# Editing a minibinder against a Euplotes harpa AP2/ERF protein

The target was an AP2/ERF domain-containing protein from Euplotes harpa, or possibly one domain of it.

Target sequence: MSKYDFSGKATALLDVLLSFGNKTVVEGKAKSASRARSASQSRSQFIGVSKNGDKWQALITVNKRKTYIGSYSCEQHAAVAFDFYSIVLHYFTATTNFSYAKQDVIDMIANFKNNGDELRPEELHF

Starting minibinder sequence: SRKEKLKALFRSLLDEEGLSMEELERIAEENLRKMIEKLGLSEEEQEEYREAGREVLEEFRRARQ

In silico complex, binder last:
Amino acid sequence: MSKYDFSGKATALLDVLLSFGNKTVVEGKAKSASRARSASQSRSQFIGVSKNGDKWQALITVNKRKTYIGSYSCEQHAAVAFDFYSIVLHYFTATTNFSYAKQDVIDMIANFKNNGDELRPEELHF
Amino acid sequence: SRKEKLKALFRSLLDEEGLSMEELERIAEENLRKMIEKLGLSEEEQEEYREAGREVLEEFRRARQ
């Protein structure tokens, strides 16, 4: 793939998120934990996710083209994958299926980088 | 510097193809507003973000002349 520099975008976001750790600024995502519970109860299809056989595909639009993210055995993992790439593309105006605290985003970026620029949502524990 | 990290983020945010300067300005402003809301930025941090955004938008404006 590599035409879309997700690695560079993730690094730019990580650098900003880490810069504010030294200021003791309280991240205002207490509501995110509550919203995450609500989102996890949804029975409707998540944004960017579609069933393909026994697996769930995640796709995201990049530069007006649908781009394949991956296939996952768990629907929620496909939804988290969509959310991560949406965040990396659109930062704070990203449309996401779930809510994320600052540390959750940092953990996703670390996972992405540790796995060769590929998010492995099954390794994440929110 | 912290300001340079903010500018790198704005450059990365705004590098989408086919956007007018008006669209770039709107995207940057919306993201700034969301950052302030979601990250709990102090007044000093908010001004630093605004200045970084202005500088990047001016870079894009000059590149299009």
């Amino acid at each position: 793939m590599s035409k879309y520099d997700f690695s560079g975008k993730a690094t730019a976001l990580l650098d900003v998120l880490l810069s504010f750790g030294n200021k003791t600024v309280v991240e205002g995502k207490a509501k995110s934990a509550s919203r995450a519970r609500s989102a996890s109860q949804s029975r409707s299809q998540f944004i960017g996710v579609s069933k393909n056989g026994d697996k769930w595909q995640a796709l995201i639009t990049v530069n007006k083209r649908k781009t394949y993210i991956g296939s996952y055995s768990c629907e929620q993992h496909a939804a988290v994958a969509f959310d991560f790439y949406s965040i990396v593309l659109h930062y704070f105006t990203a449309t996401t299926n779930f809510s994320y605290a600052k540390q959750d985003v940092i953990d996703m970026i670390a996972n992405f980088k540790n796995n060769g620029d590929e998010l492995r949502p099954e390794e994440l524990h929110f | 510097s912290r300001k340079e990290k903010l500018k790198a983020l704005f450059r990365s945010l705004l590098d989408e193809e086919g956007l007018s300067m008006e669209e770039l300005e709107r995207i940057a402003e919306e993201n700034l507003r969301k950052m302030i809301e979601k990250l709990g930025l102090s007044e000093e941090e908010q001004e630093e973000y605004r200045e970084a955004g202005r500088e990047v938008l001016e870079e894009f404006r000059r590149a299009r002349q």

Every structure and every change in binding described here was computed, not measured.

## Leu13Val

We begin in the binder's first helix with Leu13Val, which was predicted to bind more weakly than the starting design. Leucine had rested against the target's His90 and Tyr91, while valine reached only Tyr91. It was probably too short to span both rings. The starting design remained the parent, the design on which each new edit was made.

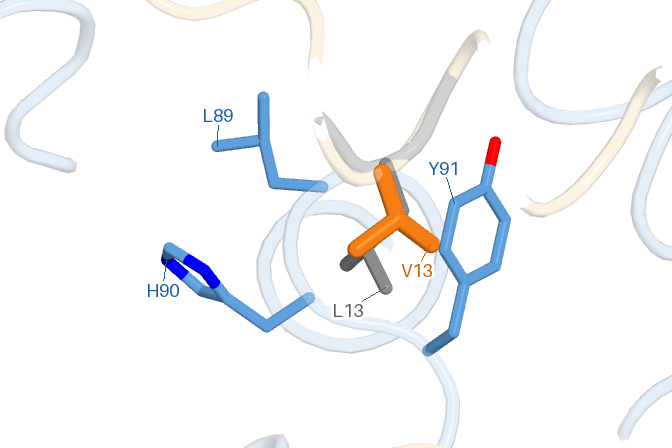
Leu13Val beside the target's Leu89, His90 and Tyr91, with the old side chain gray, the new one orange and target residues blue. In every panel, a dashed line is a polar contact in that particular model; the description keeps to bonds found in a majority of the models.

## Glu45Met

Glu45Met, in the third helix, left predicted affinity about the same. Glutamate and methionine both lay against the target's Phe20, which suggests that this contact did not depend on charge. Elsewhere, the binder's Lys38 gained contacts with target Val25 and Glu27, while its Arg2 and Glu30 lost some of theirs. The edit was not kept.

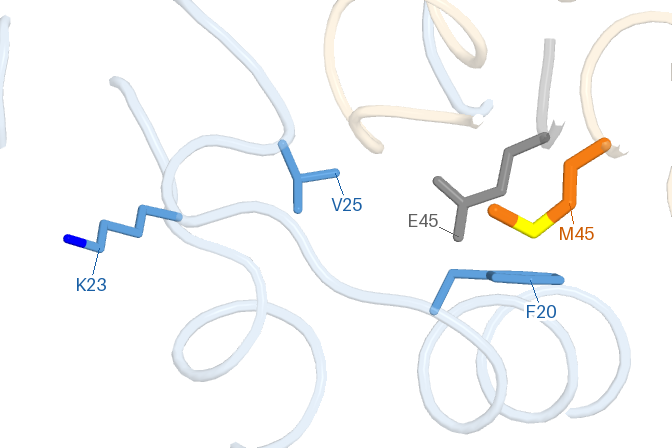
Glu45Met with the target's Phe20, Lys23 and Val25.

## Lys38Arg

In the second helix, Lys38Arg was expected to enhance affinity. Lysine had only grazed the target's Glu27 and Phe92. Arginine lay along target Thr24, Val25 and Val26 and hydrogen-bonded to the backbone of Val25 and Phe92. The binder's Leu39 also gained contact with target Phe20.

Both side chains are positive, so why the difference? Arginine ends in a broad, flat group with several hydrogen-bond donors, which probably suited the exposed backbone of these target loops. This design became the parent.

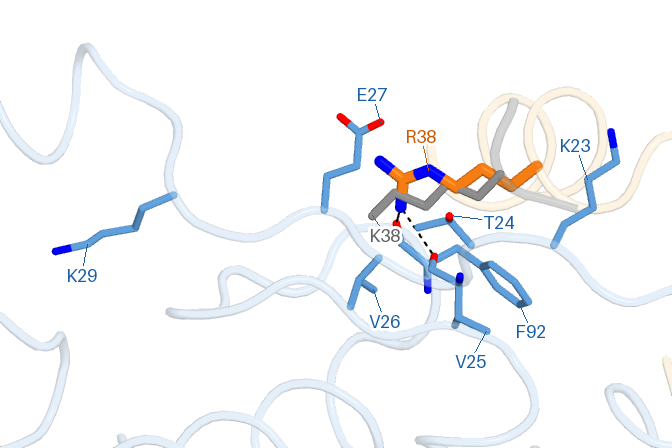
Lys38Arg with the target's stretch from Lys23 to Glu27, along with Lys29 and Phe92.

## Arg2Tyr

Arg2Tyr, near the start of the first helix, was expected to make a weaker binder. Arginine had touched the target's Phe20, but tyrosine found no lasting partner, and the binder's Arg38 lost its packing against target Val25 and Val26. An aromatic ring might seem a natural match for phenylalanine, but no such pairing appeared. The parent stayed.

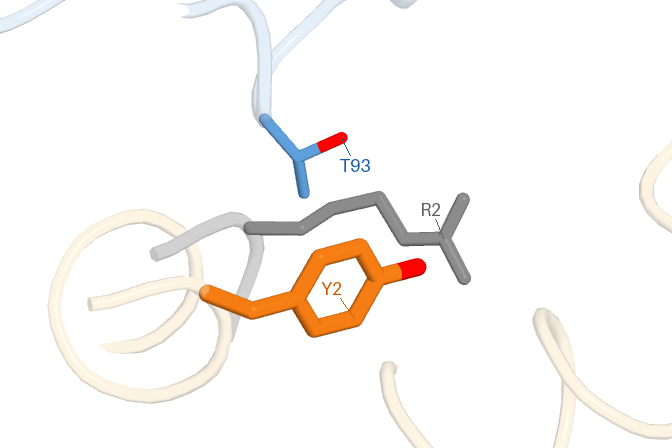
Arg2Tyr with the target's Thr93, the old binder overlaid on the new pose.

## Glu16Tyr and Glu30Lys

The next step combined Glu16Tyr, in the loop after the first helix, with Glu30Lys, in the second helix, and the pair was predicted to bind more weakly. Glu16 had just brushed the target's Asn63, whereas tyrosine hydrogen-bonded to target His90. Lys30 lay against target Thr93, as glutamate had.

Farther off, the binder's Arg38 traded target Val25 for Glu27, and its Leu39 left target Phe20. Neither edit could be blamed separately, and both were dropped.

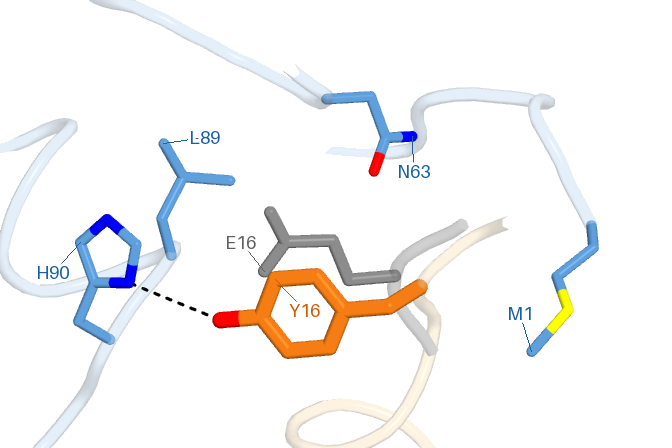
Glu16Tyr with the target's Met1, Asn63, Leu89 and His90.

## Met35Gln

Met35Gln, in the second helix, was expected to reduce affinity. Both side chains touched the target's Phe92, but a polar amide was probably a poorer partner for that ring than methionine's nonpolar end. The binder's Arg38 gained a salt bridge to target Glu27 but lost Val26, and its Leu39 lost target Phe20. Methionine stayed.

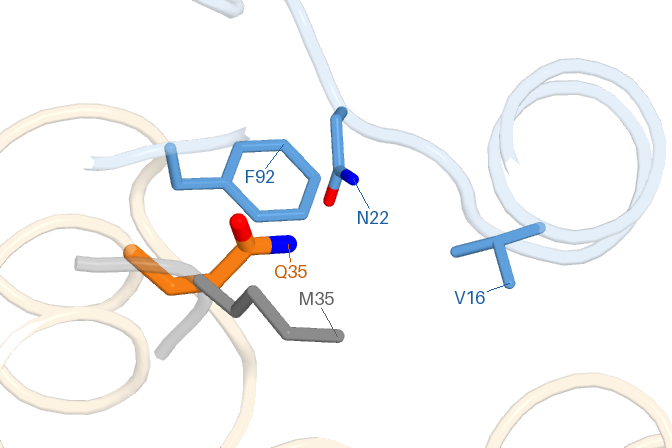
Met35Gln with the target's Val16, Asn22 and Phe92.

## Ser12Val and Arg38Thr

With Ser12Val in the first helix and Arg38Thr in the second, the design was predicted to bind far more weakly. Serine had hydrogen-bonded to the side chains of the target's Lys9 and Tyr91. Valine, lacking a hydroxyl, kept a backbone bond and some packing with Lys9 but lost Tyr91.

Threonine touched only target Val25 and made none of arginine's bonds to the target backbone. Polar anchors had gone at both sites, so the loss could not be divided between them. Neither edit was kept.

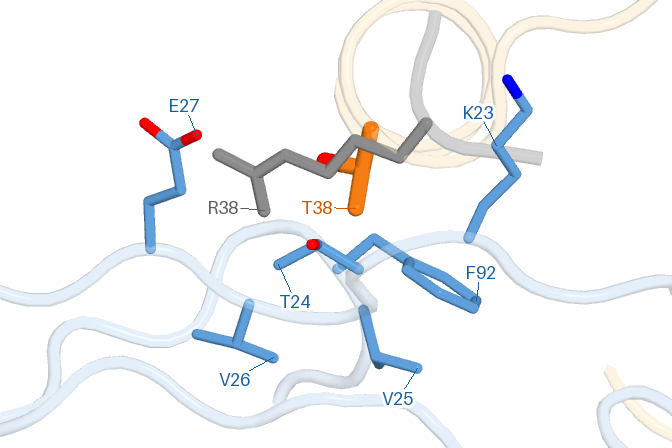
Arg38Thr with the target's stretch from Lys23 to Glu27, and Phe92.

## Leu9Ala and Glu17Leu

Leu9Ala in the first helix, together with Glu17Leu in the following loop, was expected to give a weaker binder. Leu9 had nestled among the target's Ala12, Leu13, Val16 and Tyr91, a hydrophobic patch that alanine could scarcely reach. Leu17 lost the backbone hydrogen bond that glutamate had made to target Asn63.

The binder's Ser12 also lost packing against target Tyr91. Leaving the patch unfilled was a plausible cause, though the second edit may have contributed. The parent was unchanged.

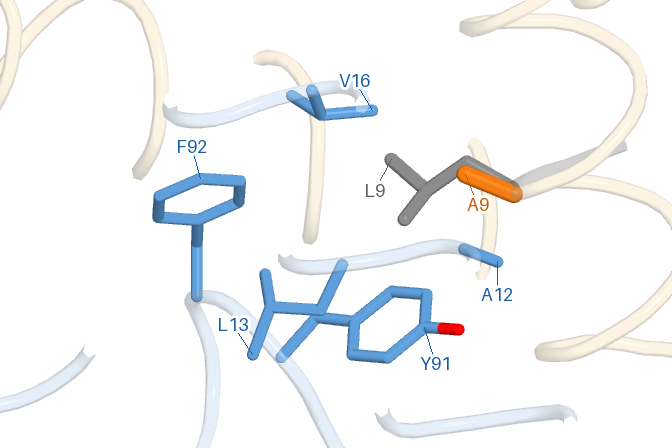
Leu9Ala with the target's Ala12, Leu13, Val16, Tyr91 and Phe92.

## Ser12Asp

Ser12Asp was expected to reduce affinity sharply. You might have hoped for a salt bridge to the target's Lys9, but none appeared. Like valine, aspartate kept the backbone bond and touched Lys9, while losing serine's side-chain hydrogen bonds and its contact with target Tyr91. This single edit suggested that the site needed a small hydroxyl, and serine stayed.

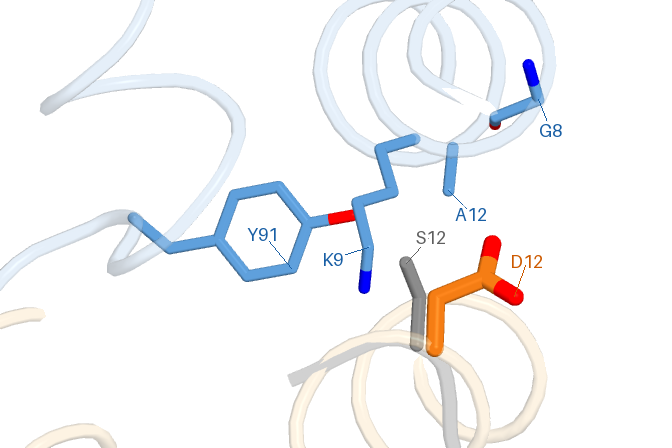
Ser12Asp with the target's Gly8, Lys9, Ala12 and Tyr91.

## Leu6Ile and Glu16Phe

Leu6Ile in the first helix and Glu16Phe in the loop were together predicted to bind more tightly. Isoleucine made only glancing contact with the target's Val16, against which leucine had packed. Phenylalanine, however, settled against target Leu89 and His90, where glutamate had merely skimmed Asn63.

The binder's Asn31 gained a hydrogen bond to the backbone of target His90 and shifted its packing from Thr93 to Phe92. Meanwhile, binder Arg2 left target Phe20, and binder Ser12 lost its side-chain bond to target Lys9. The newly covered nonpolar surface was an appealing explanation, but neither edit was tested alone. Both went into the new parent.

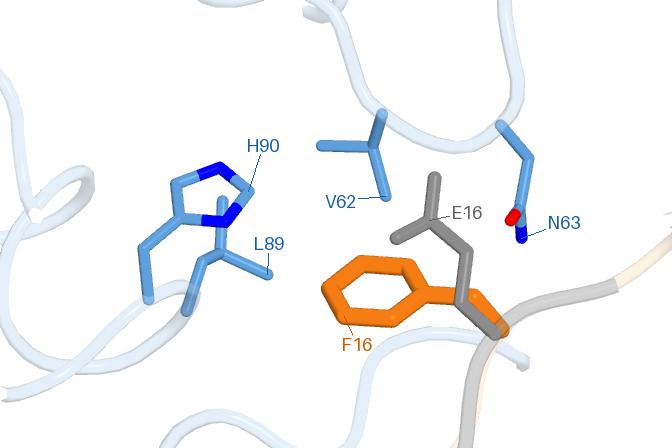
Glu16Phe with the target's Val62, Asn63, Leu89 and His90.

## Gly40Glu

Gly40Glu, in the loop after the second helix, made no real difference to predicted affinity. Glycine had no persistent contact, and glutamate formed a salt bridge with the target's Lys23. Perhaps this pair gained little over interacting with water, or losing a flexible glycine offset the benefit. The edit was not carried forward.

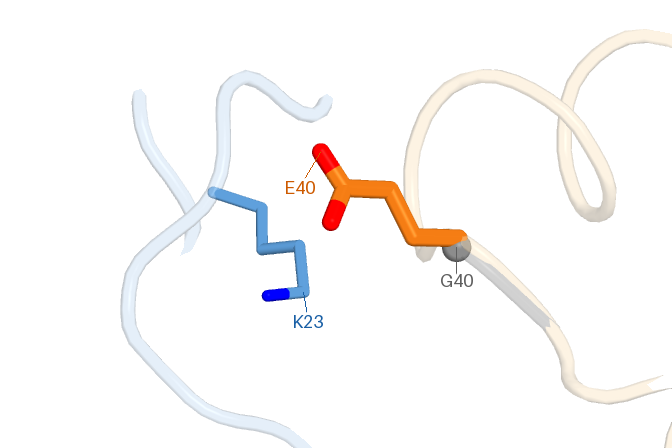
Gly40Glu with the target's Lys23.

## Lys5Glu and Glu17Ser

Pairing Lys5Glu in the first helix with Glu17Ser in the loop was expected to reduce affinity. Lys5 had lain against the target's Asp15, and glutamate, now of the same charge as that neighbor, hardly touched it. In this parent Glu17 formed a salt bridge with target Lys3. Serine lost it, despite hydrogen-bonding to target Asn63.

Both edits plausibly worsened the charge match, and the binder's Leu9, Asn31 and Arg38 each lost some packing too. Both edits were set aside.

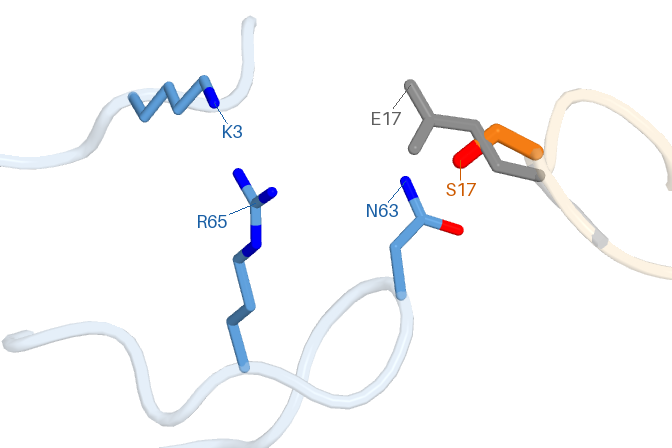
Glu17Ser with the target's Lys3, Asn63 and Arg65.

## Leu9Ala and Met35Gln

Leu9Ala and Met35Gln returned as a pair, and the design was predicted to bind more weakly than the parent. Alanine again fell short of the patch around the target's Val16 and Tyr91, while glutamine still touched target Phe92. The binder's Arg2 regained target Ser19 and Phe20, evidently without making up the difference. Met35Gln alone had already lowered predicted affinity, so alanine's share remained uncertain. Neither was kept.

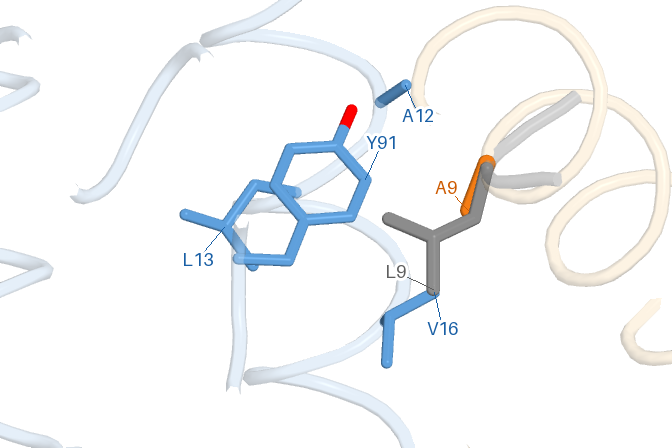
Leu9Ala with the target's Ala12, Leu13, Val16 and Tyr91.

## Arg38His

Arg38His was expected to be a weaker binder. In this parent, arginine hydrogen-bonded to the backbone of the target's Val25 and leaned on Val26. Histidine touched Val25 and Glu27 but made no such bond, probably because its shorter side chain could not place a donor in the same spot. Arginine stayed.

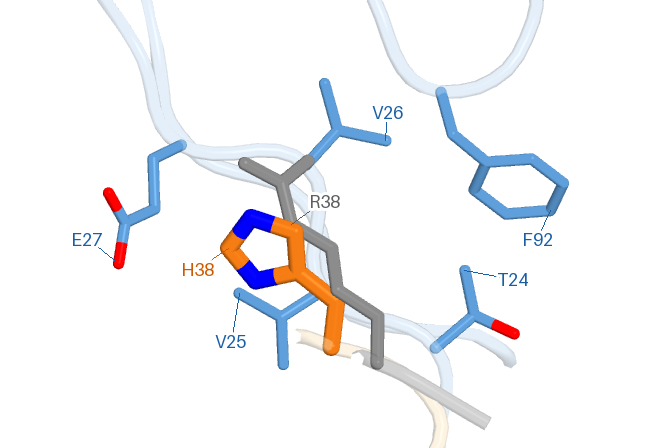
Arg38His with the target's Thr24, Val25, Val26, Glu27 and Phe92.

## Leu9Ile

Leu9Ile was predicted to bind much more weakly. Of leucine's partners on the target, Ala12, Leu13, Val16 and Tyr91, isoleucine retained only Val16. Along the same helix, binder Lys5, Ser12 and Leu13 lost packing against target Asp15, Tyr91 and His90, respectively.

Notice that these two side chains have the same atoms. Isoleucine branches closer to the backbone, which probably spoiled the fit and unsettled its neighbors. Leucine was retained.

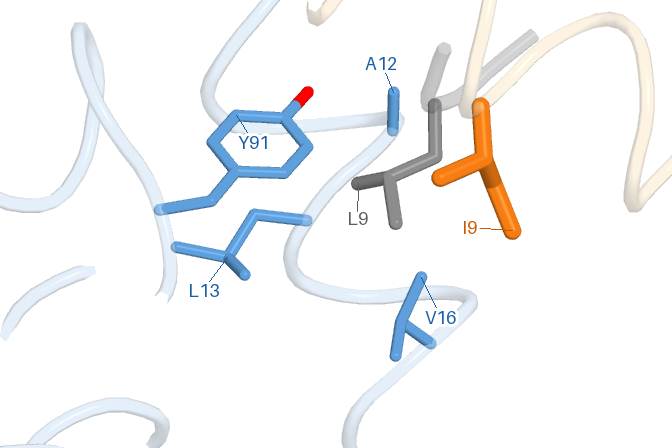
Leu9Ile with the target's Ala12, Leu13, Val16 and Tyr91.

## Asn31Phe

Asn31Phe, in the second helix, was expected to reduce affinity greatly. Asparagine had hydrogen-bonded to the backbone of the target's His90 and Phe92, and also to Thr93. With phenylalanine, the binder could not be placed reliably, so its new contacts could not be interpreted. A bulky ring unable to make those bonds was presumably a poor substitute for a compact amide. The parent stood.

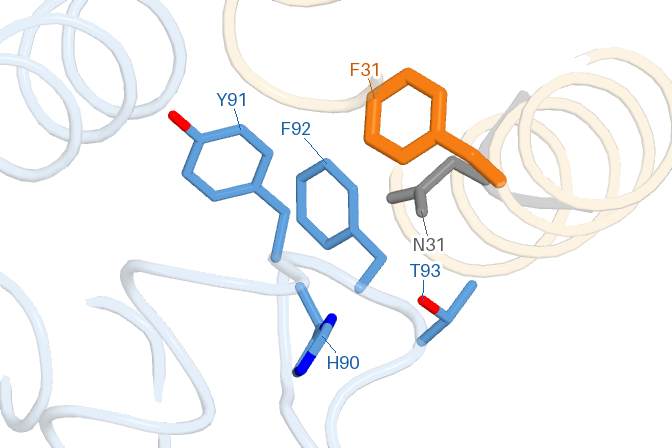
Asn31Phe with the target's His90, Tyr91, Phe92 and Thr93.

## Arg38Val and Leu41Met

Arg38Val with Leu41Met, the latter in the loop after the second helix, was predicted to bind more weakly. The binder adopted a different pose. Position 38 left the target's Val25 and Val26 for its Ala12, Asp15 and Val16, and Met41 made no sustained contact, whereas leucine had touched target Phe20. With the whole binder repositioned, these contacts said little about either edit alone. Both were dropped.

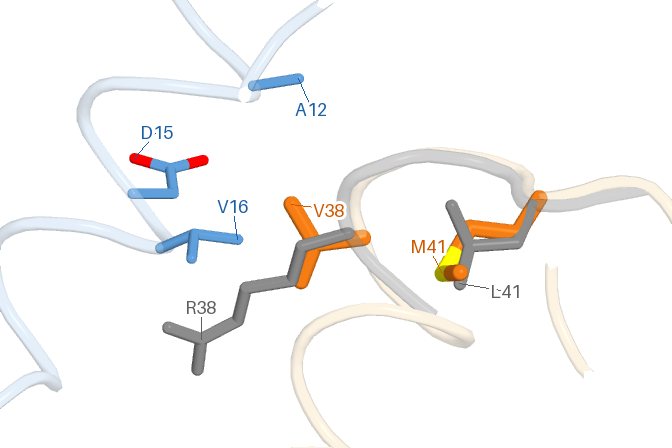
Arg38Val and Leu41Met with the target's Ala12, Asp15 and Val16, the old binder overlaid on the new pose.

## Leu39Ile

For Leu39Ile, in the second helix, predicted binding was essentially unchanged. Both side chains lay against the target's Phe20 and Phe92. The swap that position 9 had not tolerated was accepted here, suggesting a site less particular about shape. The parent kept leucine.

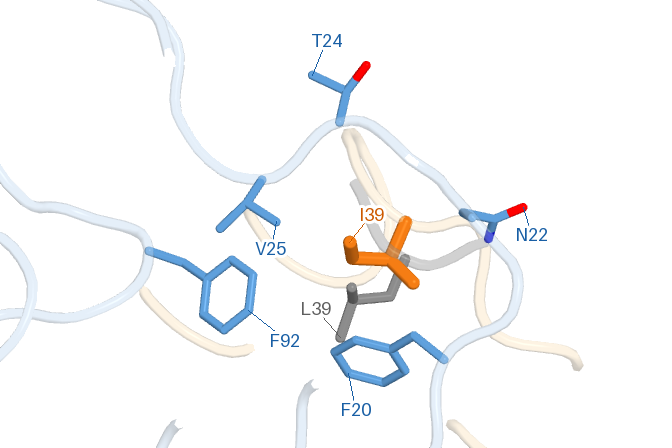
Leu39Ile with the target's Phe20, Asn22, Thr24, Val25 and Phe92.

## Glu17Tyr

Glu17Tyr was expected to give a weaker binder. Tyrosine preserved the backbone hydrogen bond and packing with the target's Asn63 but lost the salt bridge to target Lys3. Binder Ser12 regained its side-chain bond to target Lys9, while binder Arg38 lost target Val26. The missing negative charge was a likely cause, consistent with the earlier leucine and serine designs. Glutamate stayed.

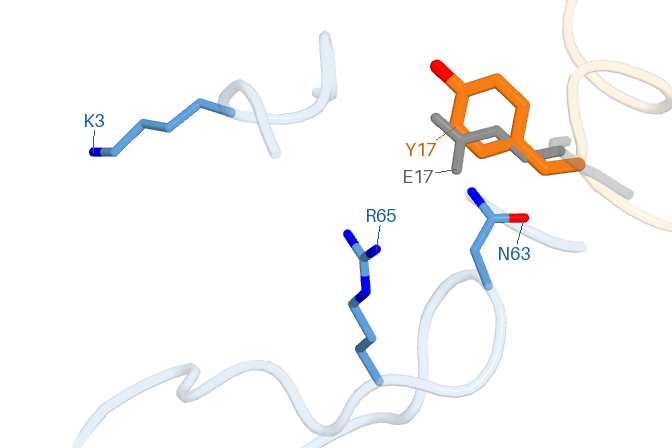
Glu17Tyr with the target's Lys3, Asn63 and Arg65.

## The resulting design

The best design carried Leu6Ile, Glu16Phe and Lys38Arg. It was predicted to bind far more tightly than the starting design, with a confidently modelled interface.

Final sequence: SRKEKIKALFRSLLDFEGLSMEELERIAEENLRKMIERLGLSEEEQEEYREAGREVLEEFRRARQ

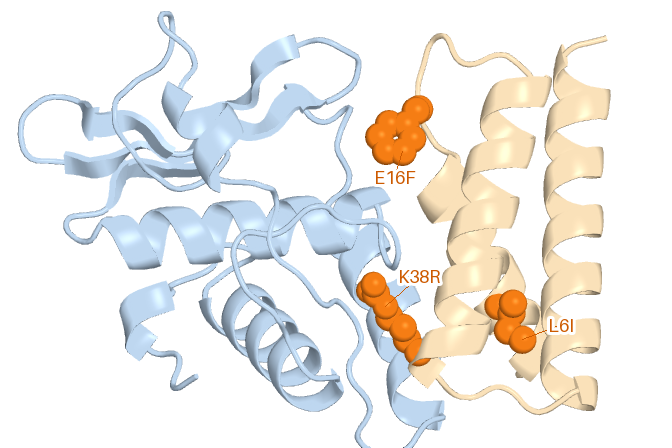
The final complex, with the target pale blue, the binder pale orange and side chains that differ from the start as orange spheres.

## What this target wants

The predictions favored well-fitted nonpolar side chains on the binder: leucine at 9 against the target's Ala12, Leu13, Val16 and Tyr91, leucine at 13 across its His90 and Tyr91, and methionine at 35 against its Phe92. Binder position 39 accepted leucine or isoleucine. Phe16, against target Leu89 and His90, was favored in combination with Ile6.

They also favored specific polar partners: binder Ser12 for target Tyr91, binder Asn31 for the target loop around Phe92, binder Arg38 for the backbone of target Val25, and binder Glu17 for target Lys3.

They argued against shortening binder positions 13 or 38, branching near the backbone at 9, charge at 12, an amide at 35 and a large ring at 31. A new salt bridge or hydrogen bond did not by itself ensure tighter predicted binding, so the safer course was to add contacts while preserving these anchors.